Single and paired changes in a minibinder against a Chitinophaga FecR family protein

An arginine projecting from a helix, next to a pair of leucines, marked the modelled binding site on the target, a FecR family protein from Chitinophaga. All structures and changes in binding described here were computed, and none was measured in the laboratory.

Target sequence: MLFKSDTNYFKFLLPVALCTAVACHTTPPAAEKKPSSILTMQAPGVHYTSYQGDIGARRRITLPDSSVVILNSSSLLLVPDNYGQEKRQVLLDGDAWFTVNPAPAVFTVIADKLTAEVLGTQFRMRCFTNQQGATVHLLTGKLKVSKSYHSETDNQPEILERGNMILANKEIDLMEKETYNPQDAESWLADSLQLTNAQGLLMWRTLEDWYGVEISVKGDASKTTPVTKLFVKATLQQVLDALGKEQGFSYKTEGSKVEIKF

Starting binder, 77 residues: MDLEKEIYEASRKGKKVPPVFQLIFNEASRIKEEYPGDEEEQIKKILEVLEELYENYEDNPDVQEILKFIIEALRSV

Modelled complex:
Amino acid sequence: MLFKSDTNYFKFLLPVALCTAVACHTTPPAAEKKPSSILTMQAPGVHYTSYQGDIGARRRITLPDSSVVILNSSSLLLVPDNYGQEKRQVLLDGDAWFTVNPAPAVFTVIADKLTAEVLGTQFRMRCFTNQQGATVHLLTGKLKVSKSYHSETDNQPEILERGNMILANKEIDLMEKETYNPQDAESWLADSLQLTNAQGLLMWRTLEDWYGVEISVKGDASKTTPVTKLFVKATLQQVLDALGKEQGFSYKTEGSKVEIKF
Amino acid sequence: MDLEKEIYEASRKGKKVPPVFQLIFNEASRIKEEYPGDEEEQIKKILEVLEELYENYEDNPDVQEILKFIIEALRSV
């Protein structure tokens, strides 16, 4: 019945049906997300090693200077092959923790909206090319943050100390220094997710922020109840399995996208 | 109207920007992309989000106060 039917040349219709089945293999629209613009920020003639976070889990990367990056899922880190020879510079599209070994050479994280410069720090940087918002949370050391783009109104960098954060949004040309509770950064580093009375939008957006994913919800969620639960070092899959059993949903993941179905 | 700017300006009247503001900020951006050019639908959708968050924060009056300022600002548009 394959392509071998000599008497009926257009049993080729089975390949057409296979093509139709492949077309129904589901939504090619998974490519609707914008390509990462971080690739255009690579230095000419320099080769980069690409690291991507595990699906629903964090990835630990040790750089040649022993600095550590904890890369969240759906996040991309580009490390130049000449890292540490003249510059300690990396490119980020996503959400990552940086524990930078102190050294005289500046360590730089470049993302499409924000650039962070440090000598020895612990900080979290969240800057996805497909989102207008970006944040930086400083835990230890000092950190300089600047816009990675030219602003018509304000190109002054911000200097952060412990308990400072950057709140940024490129759409409105915002980059402001704010305060935050440093325990929130410590909890993220410890991978200690506390849900407290979490339901509906607040629950889904909390999980998105924690795991660096995009969540959509289908079906009738009106029967859910608030969740108070602690997850320590749990993957996204472990969290969704537990919540789905408790709240009556299934889920499906594709790259950085999660579909919740009630 | 720039929904993200209106939300940010209203939140500053409530004093400090709380951690939940980044959630609201991201929702506004998503709504603008989902309903491009439809300011009435954008405002309607973000108010639904803010009302839900207001109920979720009944144990945190400082956050509720900021949410109230944002809601009032958007209702006056």

At the start, binder helix 2 met that arginine, R205, and helix 3 lay against the leucines, L201 and L202. Helix 1, the following loop and part of helix 2 faced a target stretch mixing nonpolar L167, I172 and L174 with acidic E171 and E178.

Against the target, V17->L + K32->E made for a binder of about the same predicted strength. In the binder's loop, valine had touched target L167 and E178, whereas leucine found no stable partner. On helix 2, a salt bridge to target E171 became a pairing of like charges. The pose shifted, perhaps absorbing these losses, and the start remained the working design.

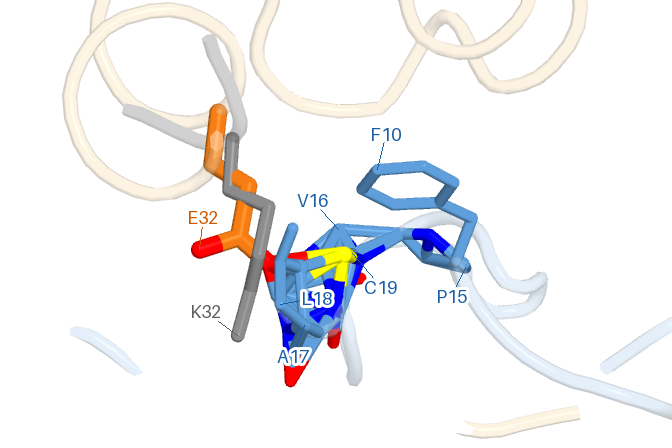
Binder K32->E with target F10 and P15 to C19, showing the old side chain in gray, the new in orange and target residues in blue. The close-ups each come from a single predicted structure, whose polar contacts are dashed; the discussion ignores those that don't recur across predictions.

S29->D on the binder left predicted binding flat and was not kept. This helix 2 serine had grazed target Q132, while the aspartate, in a shifted pose, sat near target E171, whose matching charge offered no attraction.

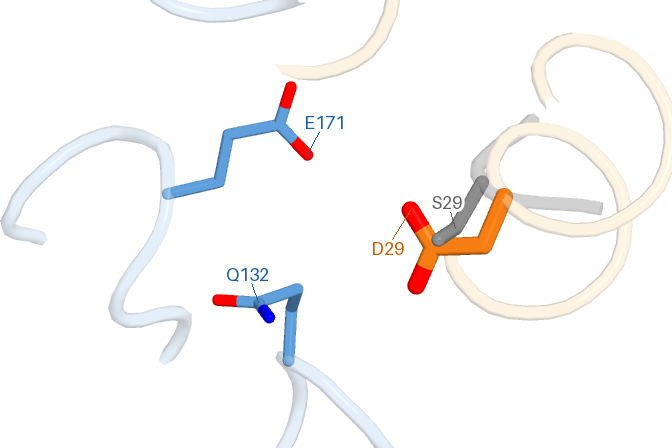
Binder S29->D with target Q132 and E171.

With the working design as the baseline, Y8->S kept modelled affinity about level. The helix 1 ring had rested on target L174, and the small serine only brushed target T153. The binder adopted a different pose, which may have masked the loss. Tyrosine was retained.

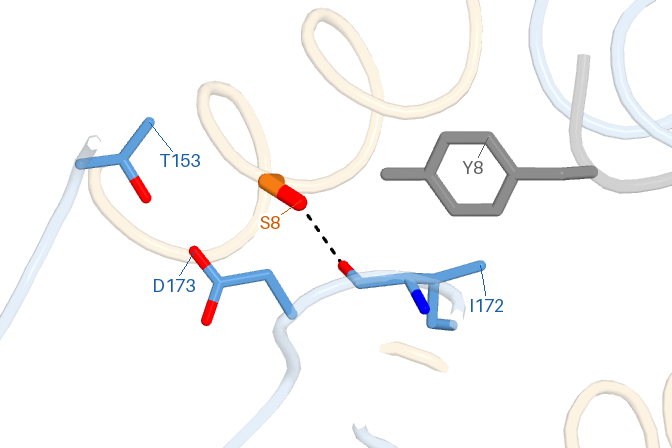
Binder Y8->S with target T153, I172 and D173.

E58->K made for a better predicted binder and entered the working design. The loop glutamate had no consistent contact, and the lysine only skimmed target N197, too little to explain the gain. The benefit may have come from the accompanying shift in pose, in which binder Y8 gained a hydrogen bond to target E178 and binder F25 traded target N169 for L167.

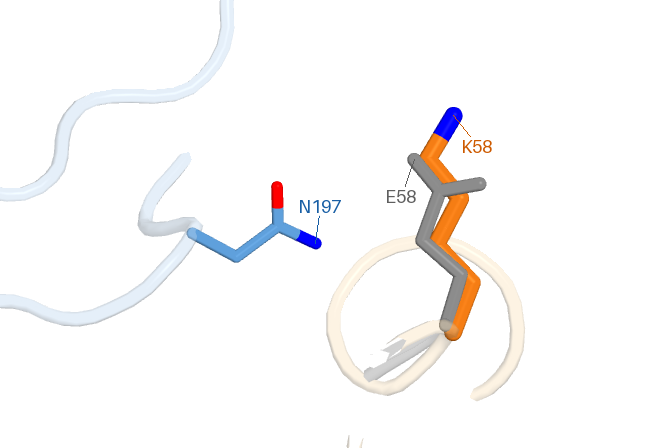
Binder E58->K with target N197.

E4->F + S29->D sent predicted binding up, and both changes were carried forward. On helix 1, phenylalanine removed a negative charge beside target E171 and spread its ring over Q132, N169, E171 and I172. Binder position 29, previously unengaged, now lay against target Q131 and Q132 and hydrogen-bonded to the Q132 backbone. S29->D alone had been neutral, but in an earlier background and another pose, so the credit could not be divided.

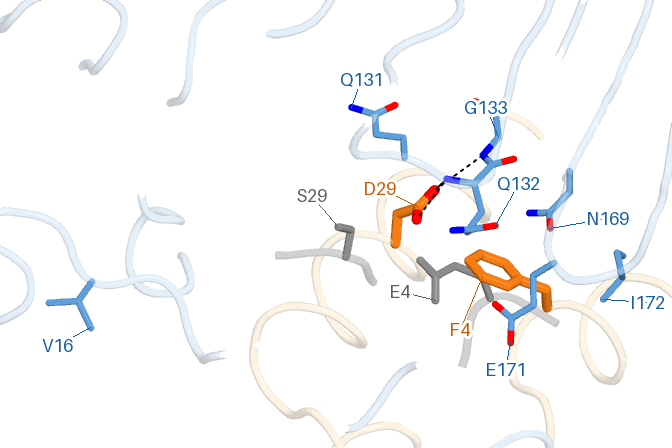
Binder E4->F + S29->D with target Q131, Q132, N169, E171 and I172.

Relative to this new working design, E27->L sharply lowered computed affinity and was dropped. The helix 2 glutamate had lain along target R205 and formed a salt bridge with it. With leucine, the binder could not be placed reliably, suggesting that a nonpolar side chain was no substitute for the charge pair.

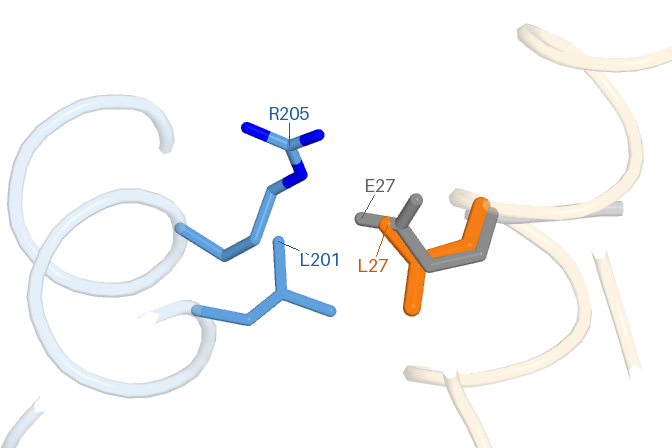
Binder E27->L with target L201 and R205.

Against the target, Y8->Q made for a far worse predicted binder. By now the tyrosine covered target I172, L174 and E176 and donated a hydrogen bond to E176. Glutamine held none of these, and the binder settled differently. Since serine had been tolerated earlier, the tyrosine seemed to matter more once its contacts had broadened, and it stayed.

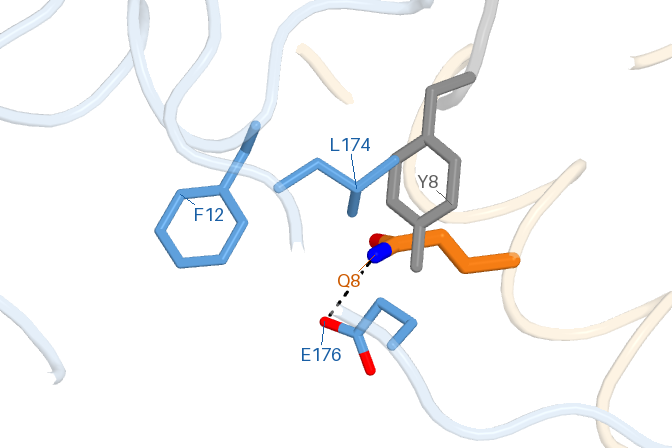
Binder Y8->Q with target F12, L174 and E176.

Y8->F + K32->W sent modelled binding far down, and neither change was kept. Lacking the hydroxyl, binder F8 could not hydrogen-bond to target E176 and touched only I172, in a different pose. Binder W32 gave up the salt bridge to target E171 and made no lasting contact. Either change, or both, could have been responsible.

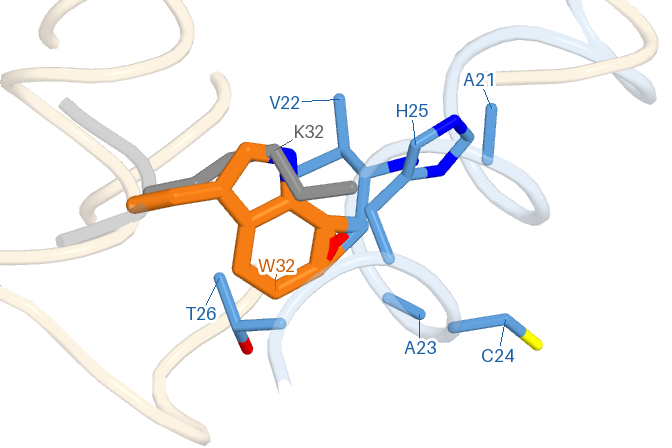
Binder K32->W with target A21 to T26.

Compared with the working design, L23->F kept expected affinity near baseline, and leucine remained. The larger helix 2 side chain reached target L201 and L202 as well as R205. However, the pose shifted and binder P18, E52 and N56 lost their packing against target M165, L201 and L202, respectively, which plausibly cancelled the gain.

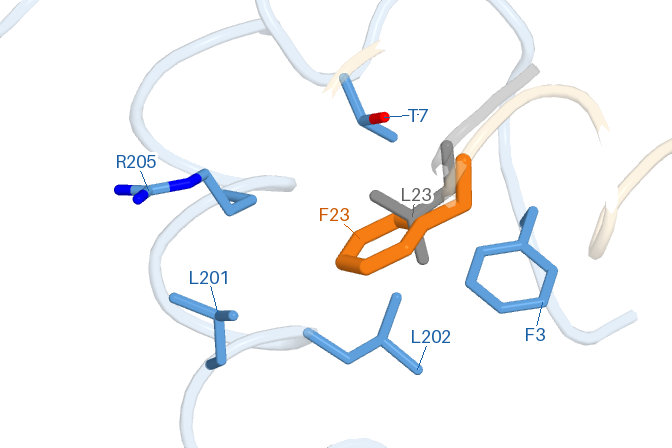
Binder L23->F with target L201, L202 and R205.

M1->S + K32->I made for a much weaker predicted binder and was discarded. No dependable pose emerged. The binder's terminal methionine had made no stable contact, whereas K32 had paired with target E171. Losing that pair was an incomplete explanation, because the design containing K32->E had lost it without apparent cost, and neither change was tested alone.

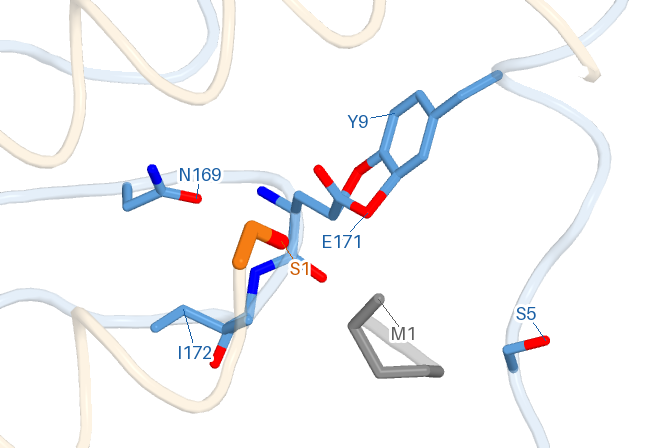
Binder M1->S with target N169, E171 and I172.

D59->R on the binder left computed binding flat and was not adopted. The loop aspartate had only grazed target N197, and arginine engaged nothing consistently, as might be expected at the edge of an interface.

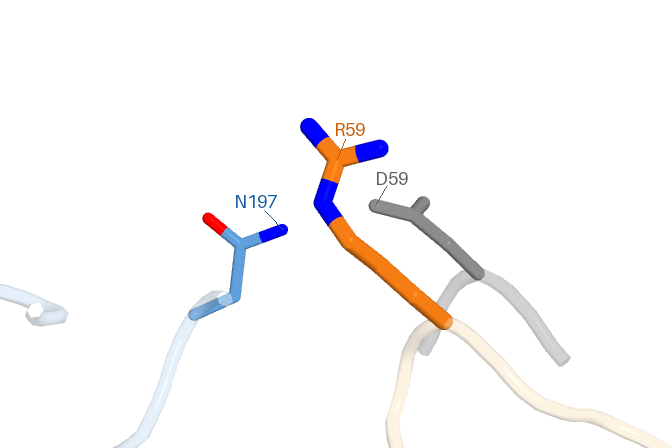
Binder D59->R with target N197.

With the working design as the baseline, N26->Y + R30->W greatly lowered predicted affinity. On helix 2, asparagine had lightly touched target R126 and Q131, and tyrosine now leaned on Q131 and R205. Binder R30 had lain against target R205, despite their like charges, and formed a salt bridge with E208. Tryptophan did neither. The lost bridge or the bulk of two new rings may have been the cause, and both changes were dropped.

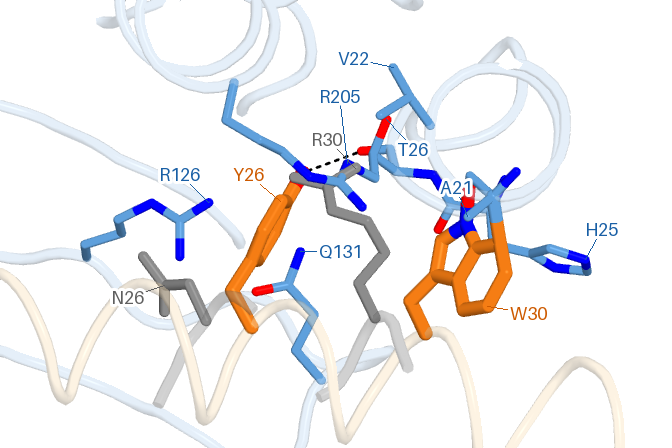
Binder N26->Y + R30->W with target R126, Q131 and R205.

Against the target, L23->Q made for a far poorer modelled binder and was set aside. Leucine had rested on target R205, while glutamine gave no reliable placement. Together with the tolerance of phenylalanine, this suggested that position 23 needed a nonpolar surface, probably to cover the hydrocarbon part of the arginine.

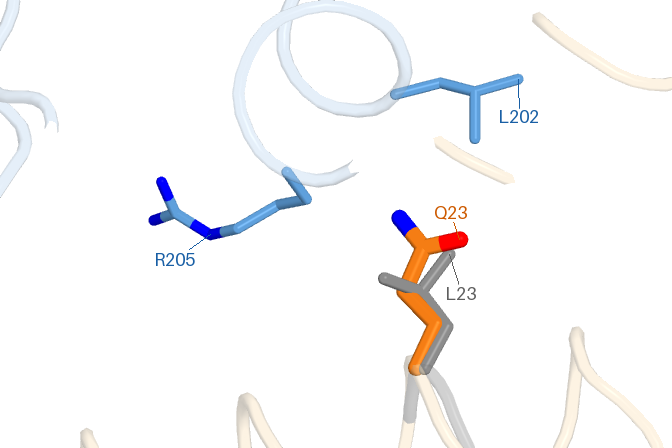
Binder L23->Q with target L202 and R205.

K16->T brought predicted binding down from the working design, so lysine stayed. From the binder's loop it had formed salt bridges with target E176 and E178, and the short, uncharged threonine reached neither. Binder Y8 also lost its hydrogen bond to E176. This acidic patch appeared to favor a long, positive side chain.

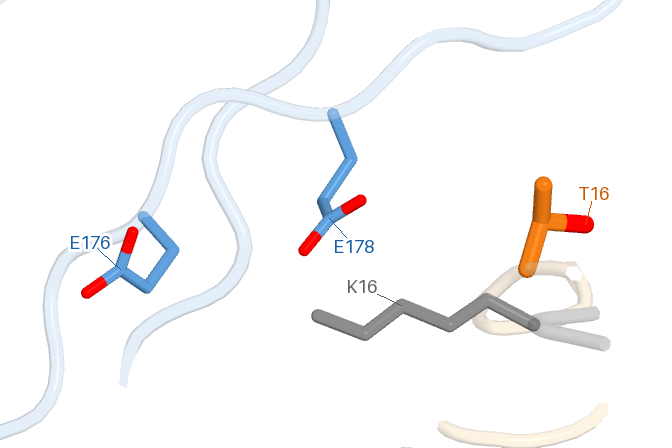
Binder K16->T with target E176 and E178.

Relative to the working design, D2->N + F21->L greatly raised computed affinity, and both changes were kept. Near the binder's amino terminus, asparagine removed another negative charge close to target E171. On helix 2, leucine maintained the contact with target L167 using less bulk. The pose shifted, and the gain came despite the loss of the salt bridge from binder K32 to E171. Less repulsion, a better fit or both may have contributed.

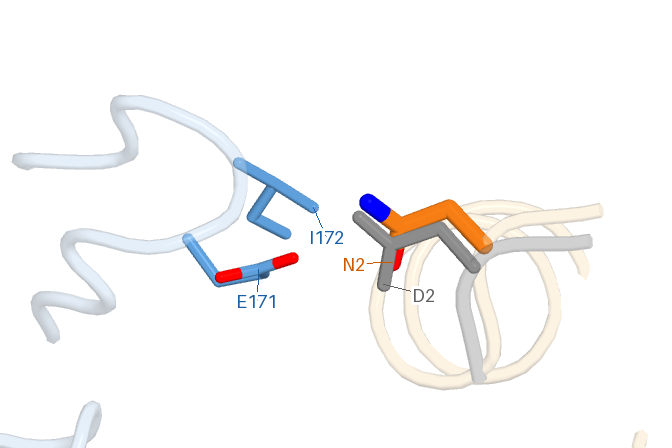
Binder D2->N with target E171 and I172.

Q22->A made for a better predicted binder and was retained. The helix 2 glutamine had pressed against target T135 and L167, which alanine scarcely reached. In the shifted pose, binder N2, P19 and F25 gained packing against target E171, M165 and L167, respectively. The smaller side chain probably let the surrounding surface sit more snugly.

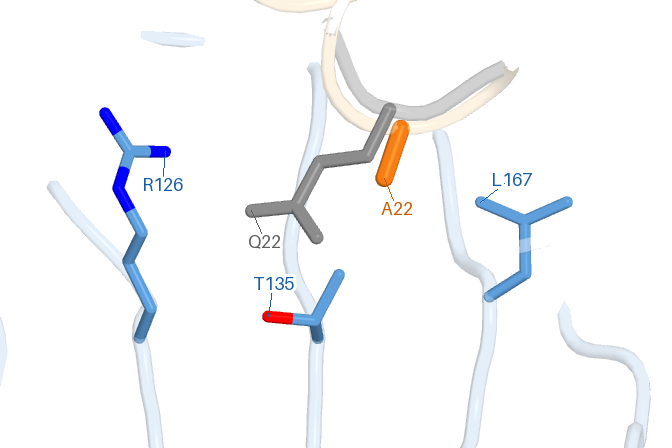
Binder Q22->A with target R126, T135 and L167.

The best design overall carried D2->N + E4->F + F21->L + Q22->A + S29->D + E58->K. It was predicted to bind far better than the start, with a confidently modelled interface.

Final binder: MNLFKEIYEASRKGKKVPPVLALIFNEADRIKEEYPGDEEEQIKKILEVLEELYENYKDNPDVQEILKFIIEALRSV

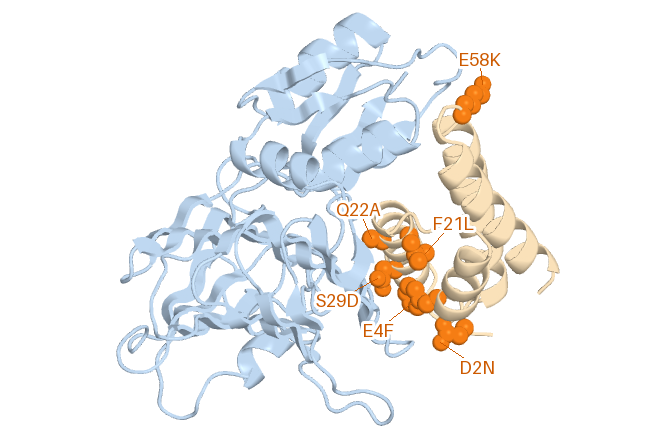
The whole final complex, with the target in pale blue, the binder in pale orange and side chains that differ from the start as orange spheres.

Taken together, the predictions favored a binder that met target R205 with both a nonpolar side chain at position 23 and a carboxylate at 27. Nearby in the final model, binder R30 paired with target E208, binder N26 and D29 hydrogen-bonded to target R126 and the Q132 and G133 backbone, respectively, and binder V49, L53 and Y57 covered the two target leucines. Along the target stretch from L167 to E178, the favored designs offered nonpolar side chains at 4, 21 and 25, tyrosine at 8, a positive charge at 16 and a small residue at 22. Lysine was also preferred at the peripheral position 58.

The predictions argued against a polar residue at binder position 23, removing the charge at 16 or 27, and replacing Y8 once it had engaged target E176. With less certainty, because the evidence came from paired changes, they also disfavored acidic residues at 2 and 4 beside target E171, large rings at 26 and 30, and bulky nonpolar residues at 32.